A lone histidine sits on a helix in this binding site, among acidic side chains, hydrophobic patches and neighbouring strands. The site belongs to a DUF6894 domain-containing protein from Bradyrhizobium, and the binder is a 120-residue nanobody. Every structure and outcome here comes from computational prediction, with nothing measured in a lab.

Target sequence: MRTYYFDVRDGVPARDKSGLEFGSDGAAIAHSKNLAEDVRTTRPGGHPDLRIVVIDENGREVHREPVYSKTS

Starting nanobody: QVQLVESGGGLVQAGGSLRLSCAASGFTSLIYLMGWYRQAPGKQRELVAAIDSRGTKLYADFVEGRFTISRGNAKNTVYLQMNSLSVEDTAVYYCATRTLDEDNVISTYWGQGTQVTVSS

The two are predicted to dock like this:
Amino acid sequence: MRTYYFDVRDGVPARDKSGLEFGSDGAAIAHSKNLAEDVRTTRPGGHPDLRIVVIDENGREVHREPVYSKTS
Amino acid sequence: QVQLVESGGGLVQAGGSLRLSCAASGFTSLIYLMGWYRQAPGKQRELVAAIDSRGTKLYADFVEGRFTISRGNAKNTVYLQMNSLSVEDTAVYYCATRTLDEDNVISTYWGQGTQVTVSS
């Protein structure tokens, strides 16, 4: 188990100070996708650049999950 | 106003079962995760199990398939079914929620804890 942090960012950092334990980077990334879906569903008009940044316990960014999907 | 109400702890013999319950009320922020942590005397608090709003479950390695987290029919209610308990499971068990407010601030809220004691 390793601790991962899930920062919710729209250009102004809001930091996850508690973290959450996962057995792998992949499990932490999957969590970020579920969190993003919750935000999309409850706040459909939110900031278009909002992202969930997954940070490992060594401070390394391992993933960015866009909250709002964009079609090119 | 925010409340986490835990129940189901107690004394049980090794090999036995307990079911913990937690109901969250008074929250206006998005609750995106509910779960259970435990703390034995002289040890650090540790994750036991968590469940997100989509039903995805997370278990600590020491659970080894013995515990099951689930959501209840009531809104913001979770259960922890604890089977095959051993003396090493003796701890105070805390319900926890992780929330995201409209300013994207993450907060963690804790219940007062319920004692689980496993006797040999």
């Amino acid at each position: 188990m390793r601790t991962y942090y899930f920062d919710v960012r729209d250009g102004v950092p809001a930091r996850d100070k508690s973290g959450l334990e996962f057995g792998s980077d992949g499990a932490a990334i999957a969590h970020s996708k579920n969190l993003a879906e919750d935000v999309r569903t409850t706040r459909p008009g939110g900031h278009p650049d909002l992202r969930i940044v997954v940070i490992d316990e060594n401070g390394r960014e391992v993933h960015r999950e866009p909250v709002y999907s964009k079609t090119s | 106003q925010v409340q986490l109400v835990e129940s189901g702890g107690g004394l049980v013999q090794a090999g036995g079962s307990l079911r913990l319950s937690c109901a969250a009320s008074g929250f206006t922020s998005l609750i995106y995760l509910m779960g259970w942590y435990r703390q034995a005397p002289g040890k650090q608090r540790e994750l036991v199990a968590a469940i997100d709003s989509r039903g995805t479950k997370l278990y600590a390695d020491f659970v080894e398939g013995r515990f099951t987290i689930s959501r209840g029919n009531a809104k913001n209610t979770v259960y922890l079914q604890m089977n095959s308990l051993s003396v090493e499971d003796t701890a105070v068990y805390y319900c926890a929620t992780r929330t995201l407010d409209e300013d994207n601030v993450i907060s963690t809220y804790w219940g007062q804890g319920t004692q689980v004691t496993v006797s040999s």

Numbering runs sequentially along each chain and follows no antibody scheme. Each candidate makes substitutions in the template, the best nanobody so far, and replaces it only by doing better.

## Candidate 1: positions 52 and 98

Q: The binder's Asp52 hydrogen-bonds to target Asn34, while its Arg98 forms a salt bridge with target Asp16 and bonds to the Gly19 backbone. Does histidine in place of Asp52, with serine in place of Arg98, sacrifice binding strength?

A: Yes, predicted strength falls sharply. No reliable pose emerges, and either substitution could be responsible.

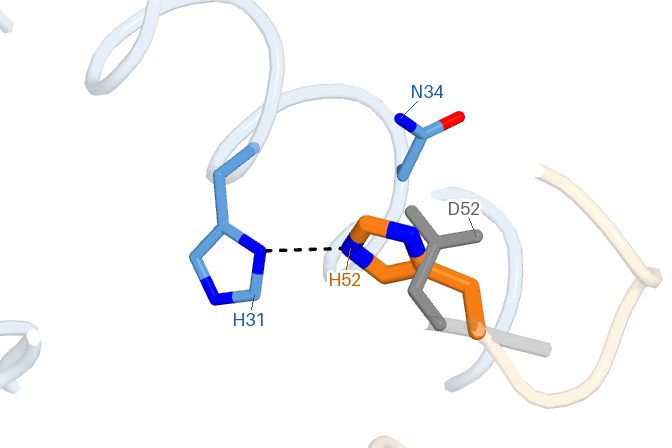
Histidine in place of Asp52 near target His31 and Asn34, with the old side chain gray, the new one orange and target residues blue. Each close-up shows one of several predicted models, with close polar atoms joined by dashes; some don't hold up in repeat predictions, and the text doesn't count them.

## Candidate 2: position 52

Q: Can threonine in place of Asp52, the CDR2 partner of target Asn34, be regarded as beneficial?

A: No, it is predicted to be detrimental. Threonine only grazes target His31, and binder Arg54 loses its salt bridge to target Asp38. The branched side chain probably fits this helix poorly.

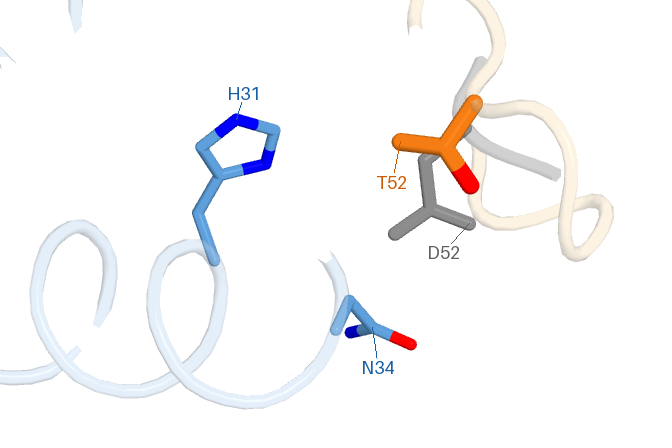
Threonine in place of Asp52, with target His31 and Asn34.

## Candidate 3: position 58

Q: The binder's Leu58 rests against target Leu20 and Phe22. Would lysine in its place hurt the binder's grip?

A: Yes, modelled binding weakens. Lysine keeps the Phe22 contact and bonds to the target's Glu21 backbone, but leaves Leu20, and contacts elsewhere slip. A charged tip may suit this hydrophobic patch badly.

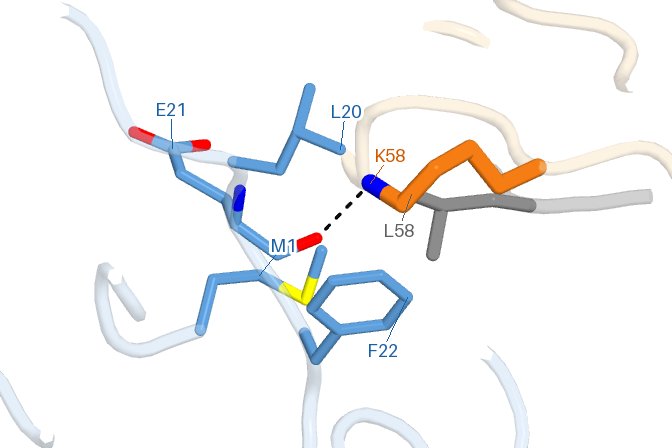
Lysine in place of Leu58, with target Leu20, Glu21 and Phe22.

## Candidate 4: position 108

Q: Thr108, in CDR3, hydrogen-bonds to target Ser18. Does arginine in its place sacrifice binding strength?

A: No, predicted strength improves, and this becomes the template. Arginine lies against target Ser18, which now bonds to binder Arg98. Extra positive charge may also suit the acidic residues nearby.

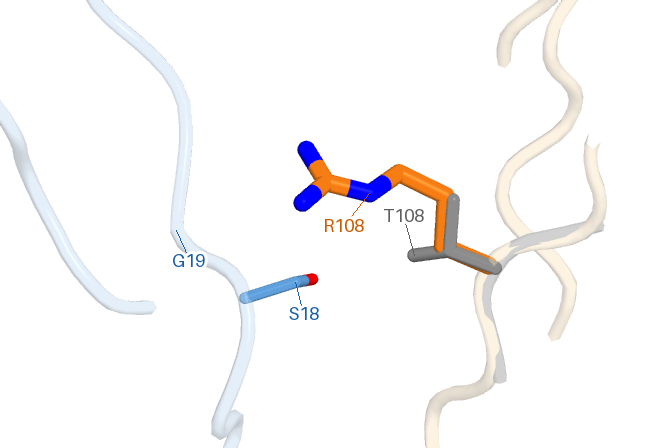
Arginine in place of Thr108, with target Ser18 and Gly19.

## Candidate 5: positions 98 and 102

Q: Binder Arg98 engages target Asp16, Ser18, Gly19 and Leu20, while binder Glu102 brushes target Arg43. Can leucine in place of Arg98, with aspartate in place of Glu102, benefit engagement?

A: No, the pair is predicted to be highly detrimental, leaving no dependable pose. Leucine's inability to replace arginine's polar bonds is a likely cause.

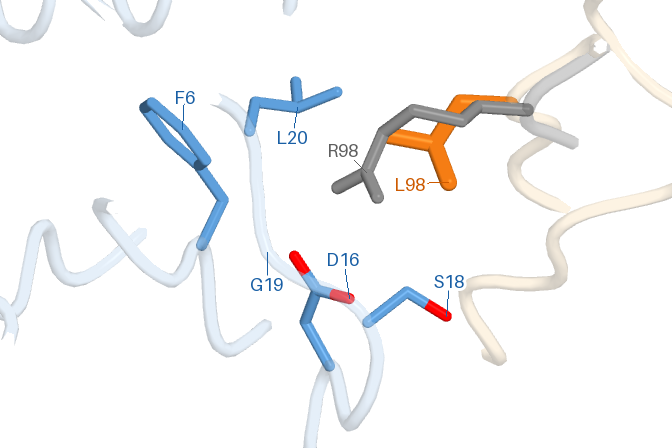
Leucine in place of Arg98, with target Asp16, Ser18, Gly19 and Leu20.

## Candidate 6: positions 52, 100 and 104

Q: Binder Asp52 bonds to target Asn34, and binder Leu100 and Asn104 both touch target Val8 and Arg43. Would asparagine in place of Asp52, methionine in place of Leu100 and phenylalanine in place of Asn104 hurt the grip?

A: Yes, binding is expected to weaken. Methionine reaches target Leu35 and Val39, and phenylalanine reaches Leu50, but neither bonds to Arg43. Asparagine merely skims target Asn34. The lost hydrogen bonds may outweigh the added packing.

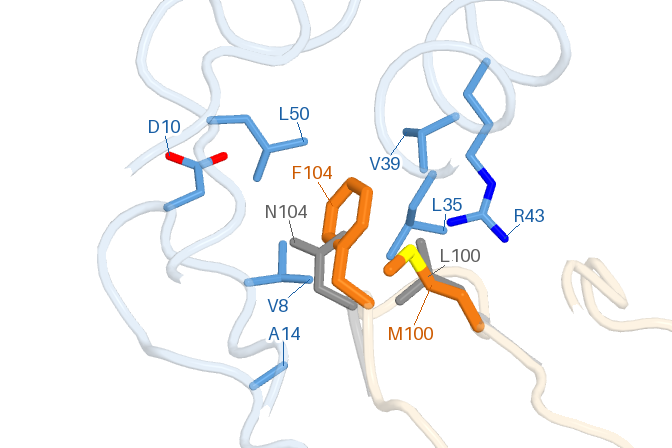
Phenylalanine in place of Asn104 and methionine in place of Leu100, with target Val8, Leu35, Val39, Arg43 and Leu50.

## Candidate 7: position 102

Q: Binder Glu102 hardly reaches target Arg43. Does aspartate in its place sacrifice binding strength?

A: No, predicted strength is about the same, so the template stays. Aspartate forms a salt bridge with target Arg43, perhaps too exposed to add much. This points to leucine as the problem in candidate 5.

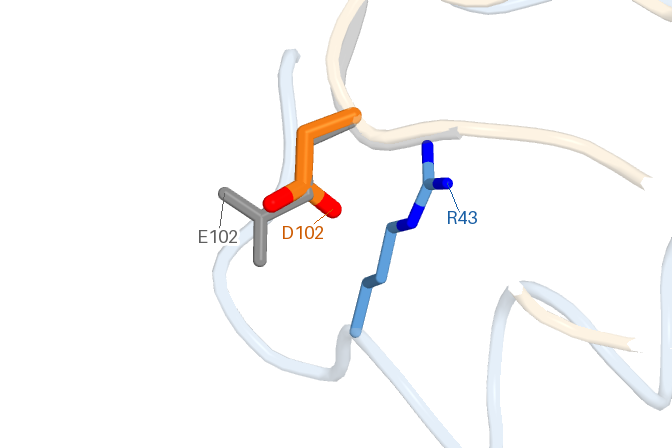
Aspartate in place of Glu102, with target Arg43.

## Candidate 8: positions 52 and 104

Q: Binder Asp52 contacts target Asn34, and binder Asn104 contacts target Val8 and Arg43. Can glutamate in place of Asp52, with isoleucine in place of Asn104, be considered beneficial?

A: No, the computed effect is detrimental. Glutamate bonds to target His31 and Asn34, and isoleucine adds target Val39 and Leu50. However, binder Leu100 lets go of target Val8 and its backbone bond to Arg43, so the gains may come at a neighbour's expense.

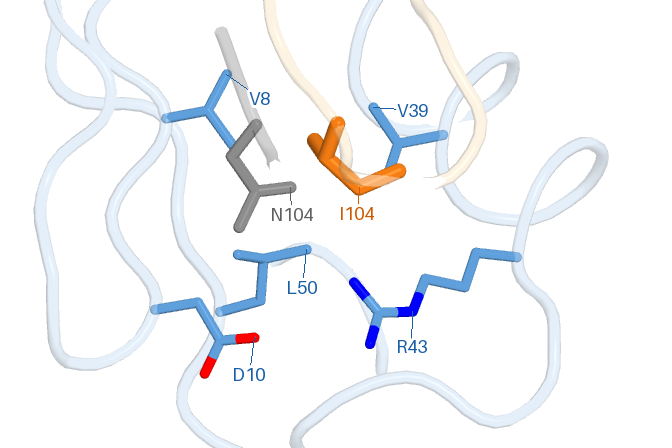
Isoleucine in place of Asn104, with target Val8, Val39, Arg43 and Leu50.

## Candidate 9: positions 33 and 59

Q: Binder Leu33 leans on target Leu20, and binder Tyr59 grazes target Met1. Would glutamine in place of Leu33, with lysine in place of Tyr59, hurt the grip?

A: Yes, predicted binding weakens greatly, and the pose is uncertain. Making a hydrophobic contact polar could be costly, but the two effects cannot be separated.

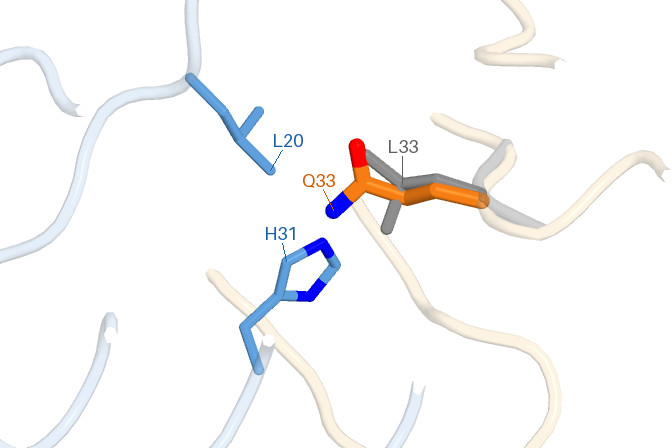
Glutamine in place of Leu33, with target Leu20 and His31.

## Candidate 10: positions 32 and 54

Q: Tyr32 in CDR1 lies against target His31 and Leu35, and Arg54 in CDR2 against target Asn34 and Glu37. Does glutamine in place of Tyr32, with histidine in place of Arg54, sacrifice strength?

A: No, modelled strength improves, and both enter the template. Glutamine hydrogen-bonds to target His31 and Asp38, and histidine to target Asp38 and the Asn34 backbone. Together they seem to satisfy the helix's polar groups better.

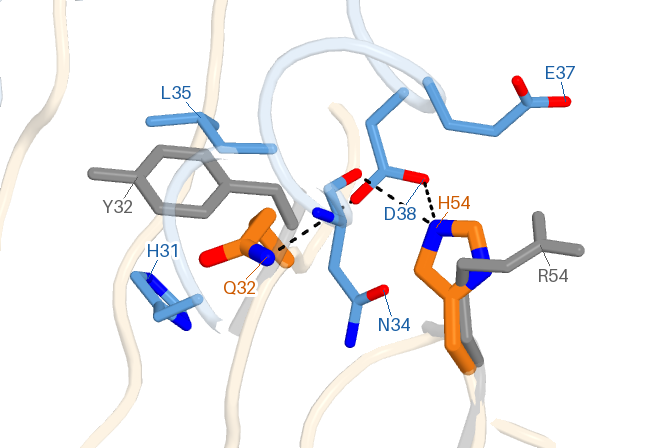
Glutamine in place of Tyr32 and histidine in place of Arg54, with target His31, Asn34, Leu35, Glu37 and Asp38.

## Candidate 11: positions 30 and 98

Q: Binder Leu30 touches target Asp38, and binder Arg98 holds target Asp16 and Ser18 through Leu20. Can asparagine in place of Leu30, with tyrosine in place of Arg98, benefit engagement?

A: No, the predicted loss is large. Asparagine just brushes target Thr42. Tyrosine still meets target Asp16 and Leu20, but lacks the salt bridge and the bonds to Ser18 and Gly19, which probably contributes.

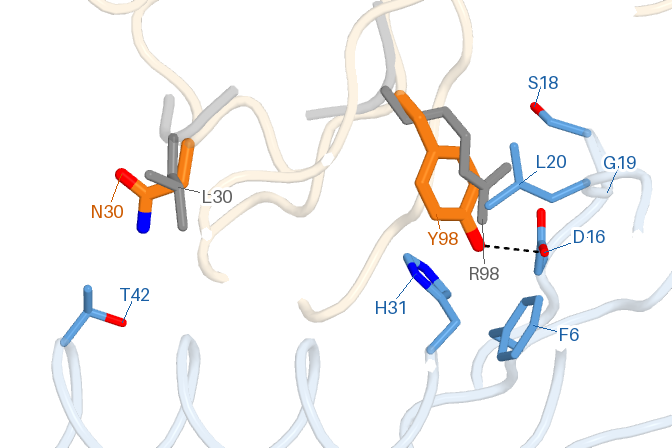
Tyrosine in place of Arg98 and asparagine in place of Leu30, with target Asp16, Leu20 and Thr42.

## Candidate 12: positions 58 and 98

Q: Binder Leu58 touches target Phe22, and binder Arg98 holds the target's Asp16 loop. Would isoleucine in place of Leu58, with proline in place of Arg98, hurt the grip?

A: Yes, computed binding is far weaker, with no trustworthy pose. Proline offers no charge and may distort CDR3, though isoleucine could share the blame.

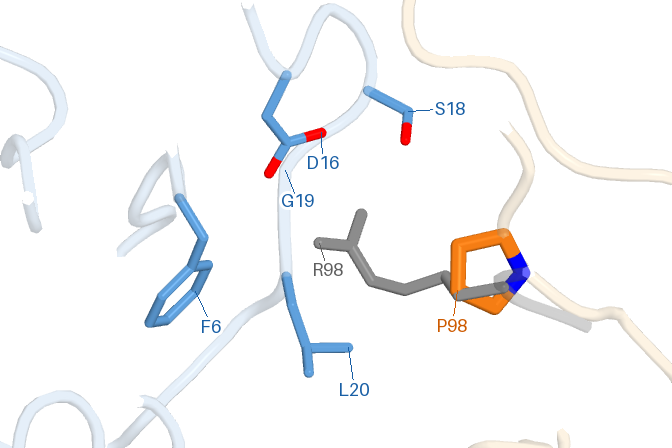
Proline in place of Arg98, laid onto the template's pose, with target Asp16, Ser18, Gly19 and Leu20.

## Candidate 13: position 98

Q: Binder Arg98 bonds to target Asp16, Ser18 and Gly19 while lying against Gly19 and Leu20. Does lysine in its place sacrifice strength?

A: Yes, a great deal of predicted strength is lost. Lysine keeps the salt bridge and hydrogen bonds but loses the packing, and binder Gln32 loses its bonds to the target helix. Charge alone appears insufficient, and arginine's broad, flat guanidinium group may help seat the whole binder.

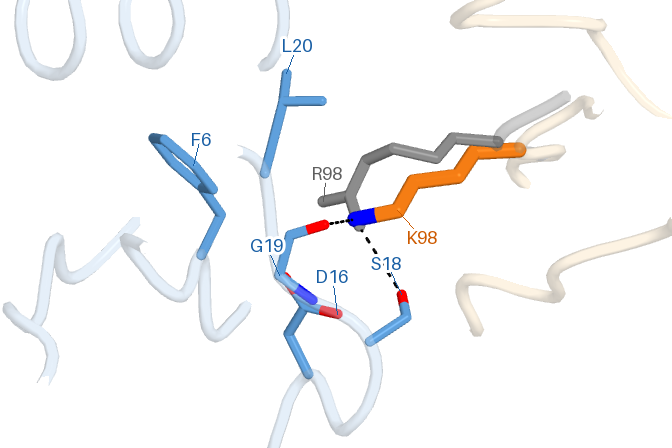
Lysine in place of Arg98, with target Asp16, Ser18, Gly19 and Leu20.

## Candidate 14: positions 54 and 58

Q: Binder His54 engages target Asn34, Glu37 and Asp38, and binder Leu58 meets target Phe22. Can leucine in place of His54, with lysine in place of Leu58, be regarded as beneficial?

A: No, it is predicted to be severely detrimental, and no clear pose emerges. Leucine's side chain cannot hydrogen-bond, and this lysine is unfavorable in candidate 3, so both may contribute.

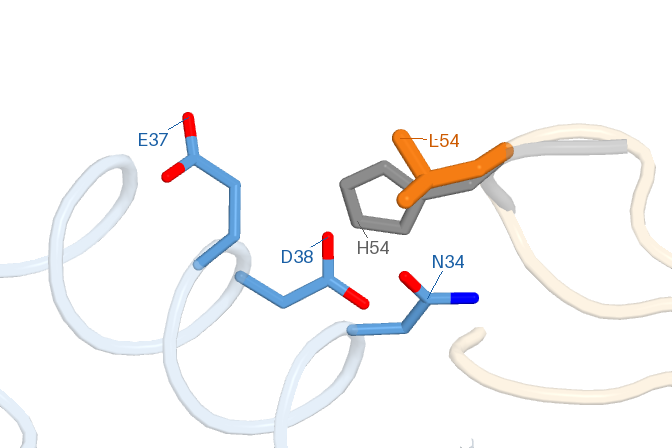
Leucine in place of His54, laid onto the template's pose, with target Asn34, Glu37 and Asp38.

## Candidate 15: positions 98 and 106

Q: Binder Arg98 pairs with target Asp16, and binder Ile106 rests on target Phe6 and Asp16. Would glycine in place of Arg98, with glutamine in place of Ile106, hurt the grip?

A: Yes, expected binding drops steeply, and the binder cannot be placed reliably. Removing the arginine is probably enough to explain this, leaving glutamine's effect unknown.

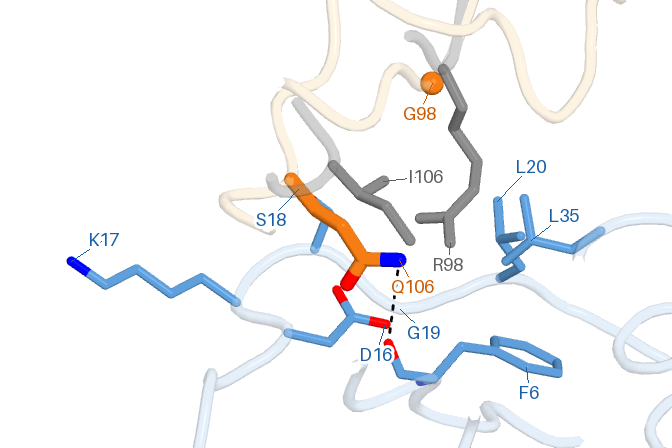
Glutamine in place of Ile106 and glycine in place of Arg98, with target Phe6, Asp16, Ser18 and Leu20.

## Candidate 16: positions 58, 103 and 104

Q: Binder Leu58 and Asn104 touch target Phe22 and Val8 respectively, and binder Asp103 skims target Ala14 and Arg43. Do valine in place of Leu58, asparagine in place of Asp103 and glutamine in place of Asn104 sacrifice strength?

A: Yes, modelled strength falls heavily. Valine leaves target Phe22, asparagine finds no stable partner, and glutamine adds target Leu50. Valine may be too short, although its effect is not isolated.

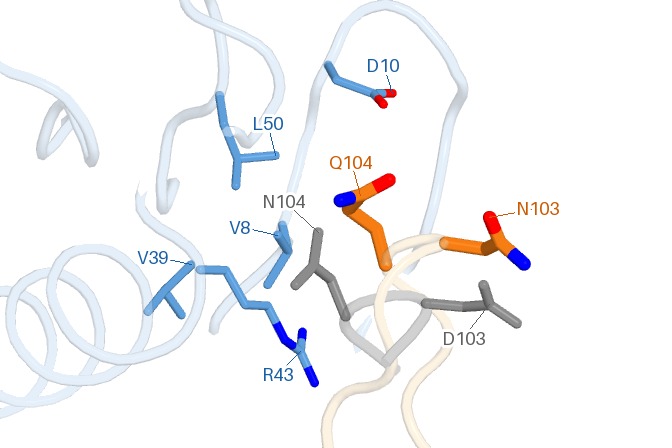
Glutamine in place of Asn104 and asparagine in place of Asp103, with target Val8, Arg43 and Leu50.

## Candidate 17: positions 32, 52 and 106

Q: Binder Gln32 bonds to target His31 and Asp38, binder Asp52 bonds to target Asn34, and binder Ile106 touches target Phe6 and Asp16. Can asparagine in place of Gln32, tyrosine in place of Asp52 and histidine in place of Ile106 benefit engagement?

A: Yes, the trio is predicted to be beneficial and joins the template. Asparagine keeps the bond to target Asp38, while tyrosine bonds to target His31 and lies against it and Asn34. The new histidine bonds to the target's Phe6 backbone. Binder Ser53 also settles against target Asp38, suggesting a snugger fit along the helix.

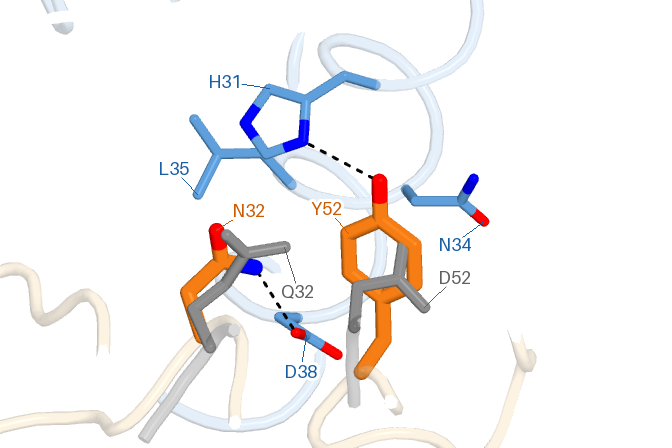
Asparagine in place of Gln32 and tyrosine in place of Asp52, with target His31, Asn34, Leu35 and Asp38.

## Candidate 18: position 52

Q: Binder Tyr52 covers target His31 and Asn34. Would aspartate in its place hurt the grip?

A: Yes, predicted binding weakens. Aspartate bonds to target Asn34 but misses His31, and binder Ser53 and His54 lose helix contacts. Tyrosine therefore seems to contribute in its own right, perhaps by positioning CDR2.

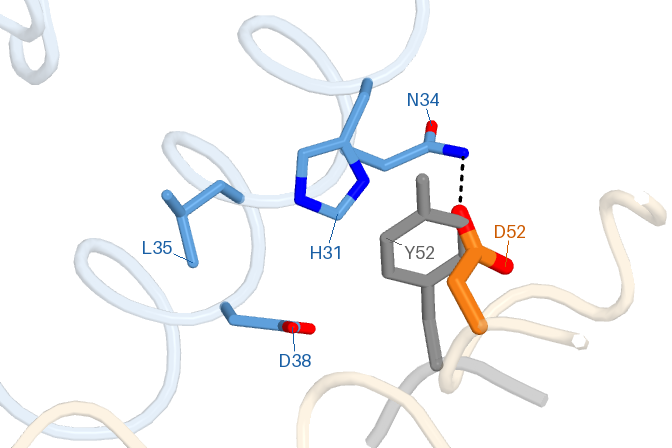
Aspartate in place of Tyr52, with target His31, Asn34, Leu35 and Asp38.

## What this target wants

The best design is candidate 17, predicted to bind far better than the start and with a confidently modelled interface. It carries Asn32, Tyr52, His54, His106 and Arg108.

Final nanobody: QVQLVESGGGLVQAGGSLRLSCAASGFTSLINLMGWYRQAPGKQRELVAAIYSHGTKLYADFVEGRFTISRGNAKNTVYLQMNSLSVEDTAVYYCATRTLDEDNVHSRYWGQGTQVTVSS

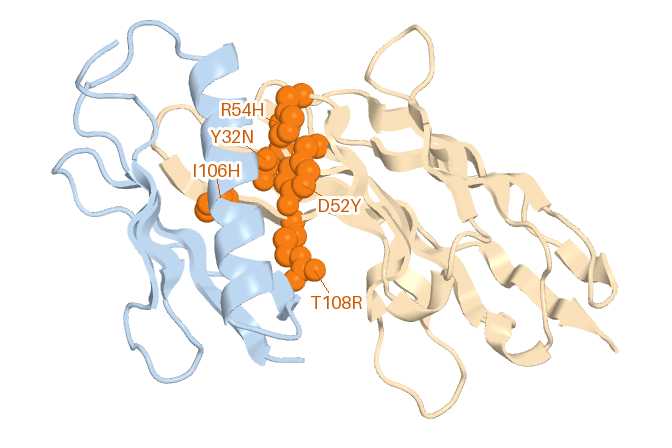
The final complex, with the target pale blue, the binder pale orange and side chains that differ from the start as orange spheres.

Above all, the predictions favor arginine at binder position 98, where it combines charge, hydrogen bonds and packing on the target's Asp16 loop. Every candidate lacking it fares far worse, even with lysine. Arginine is also favored at position 108, which ends up contacting target Ser18, Gly19 and Glu21.

Along the target helix, the predictions favor tyrosine at binder position 52, against target His31 and Asn34. They also favor hydrogen-bonding side chains at binder positions 32 and 54, facing target Asp38, although these and binder His106 are supported only in combination with other substitutions.

The safer choices elsewhere appear to be leucine at binder positions 33, 58 and 100 and asparagine at 104. The predictions argue against lysine at 58, threonine at 52 and, more tentatively, trading hydrogen bonds to target Arg43 for extra hydrophobic bulk.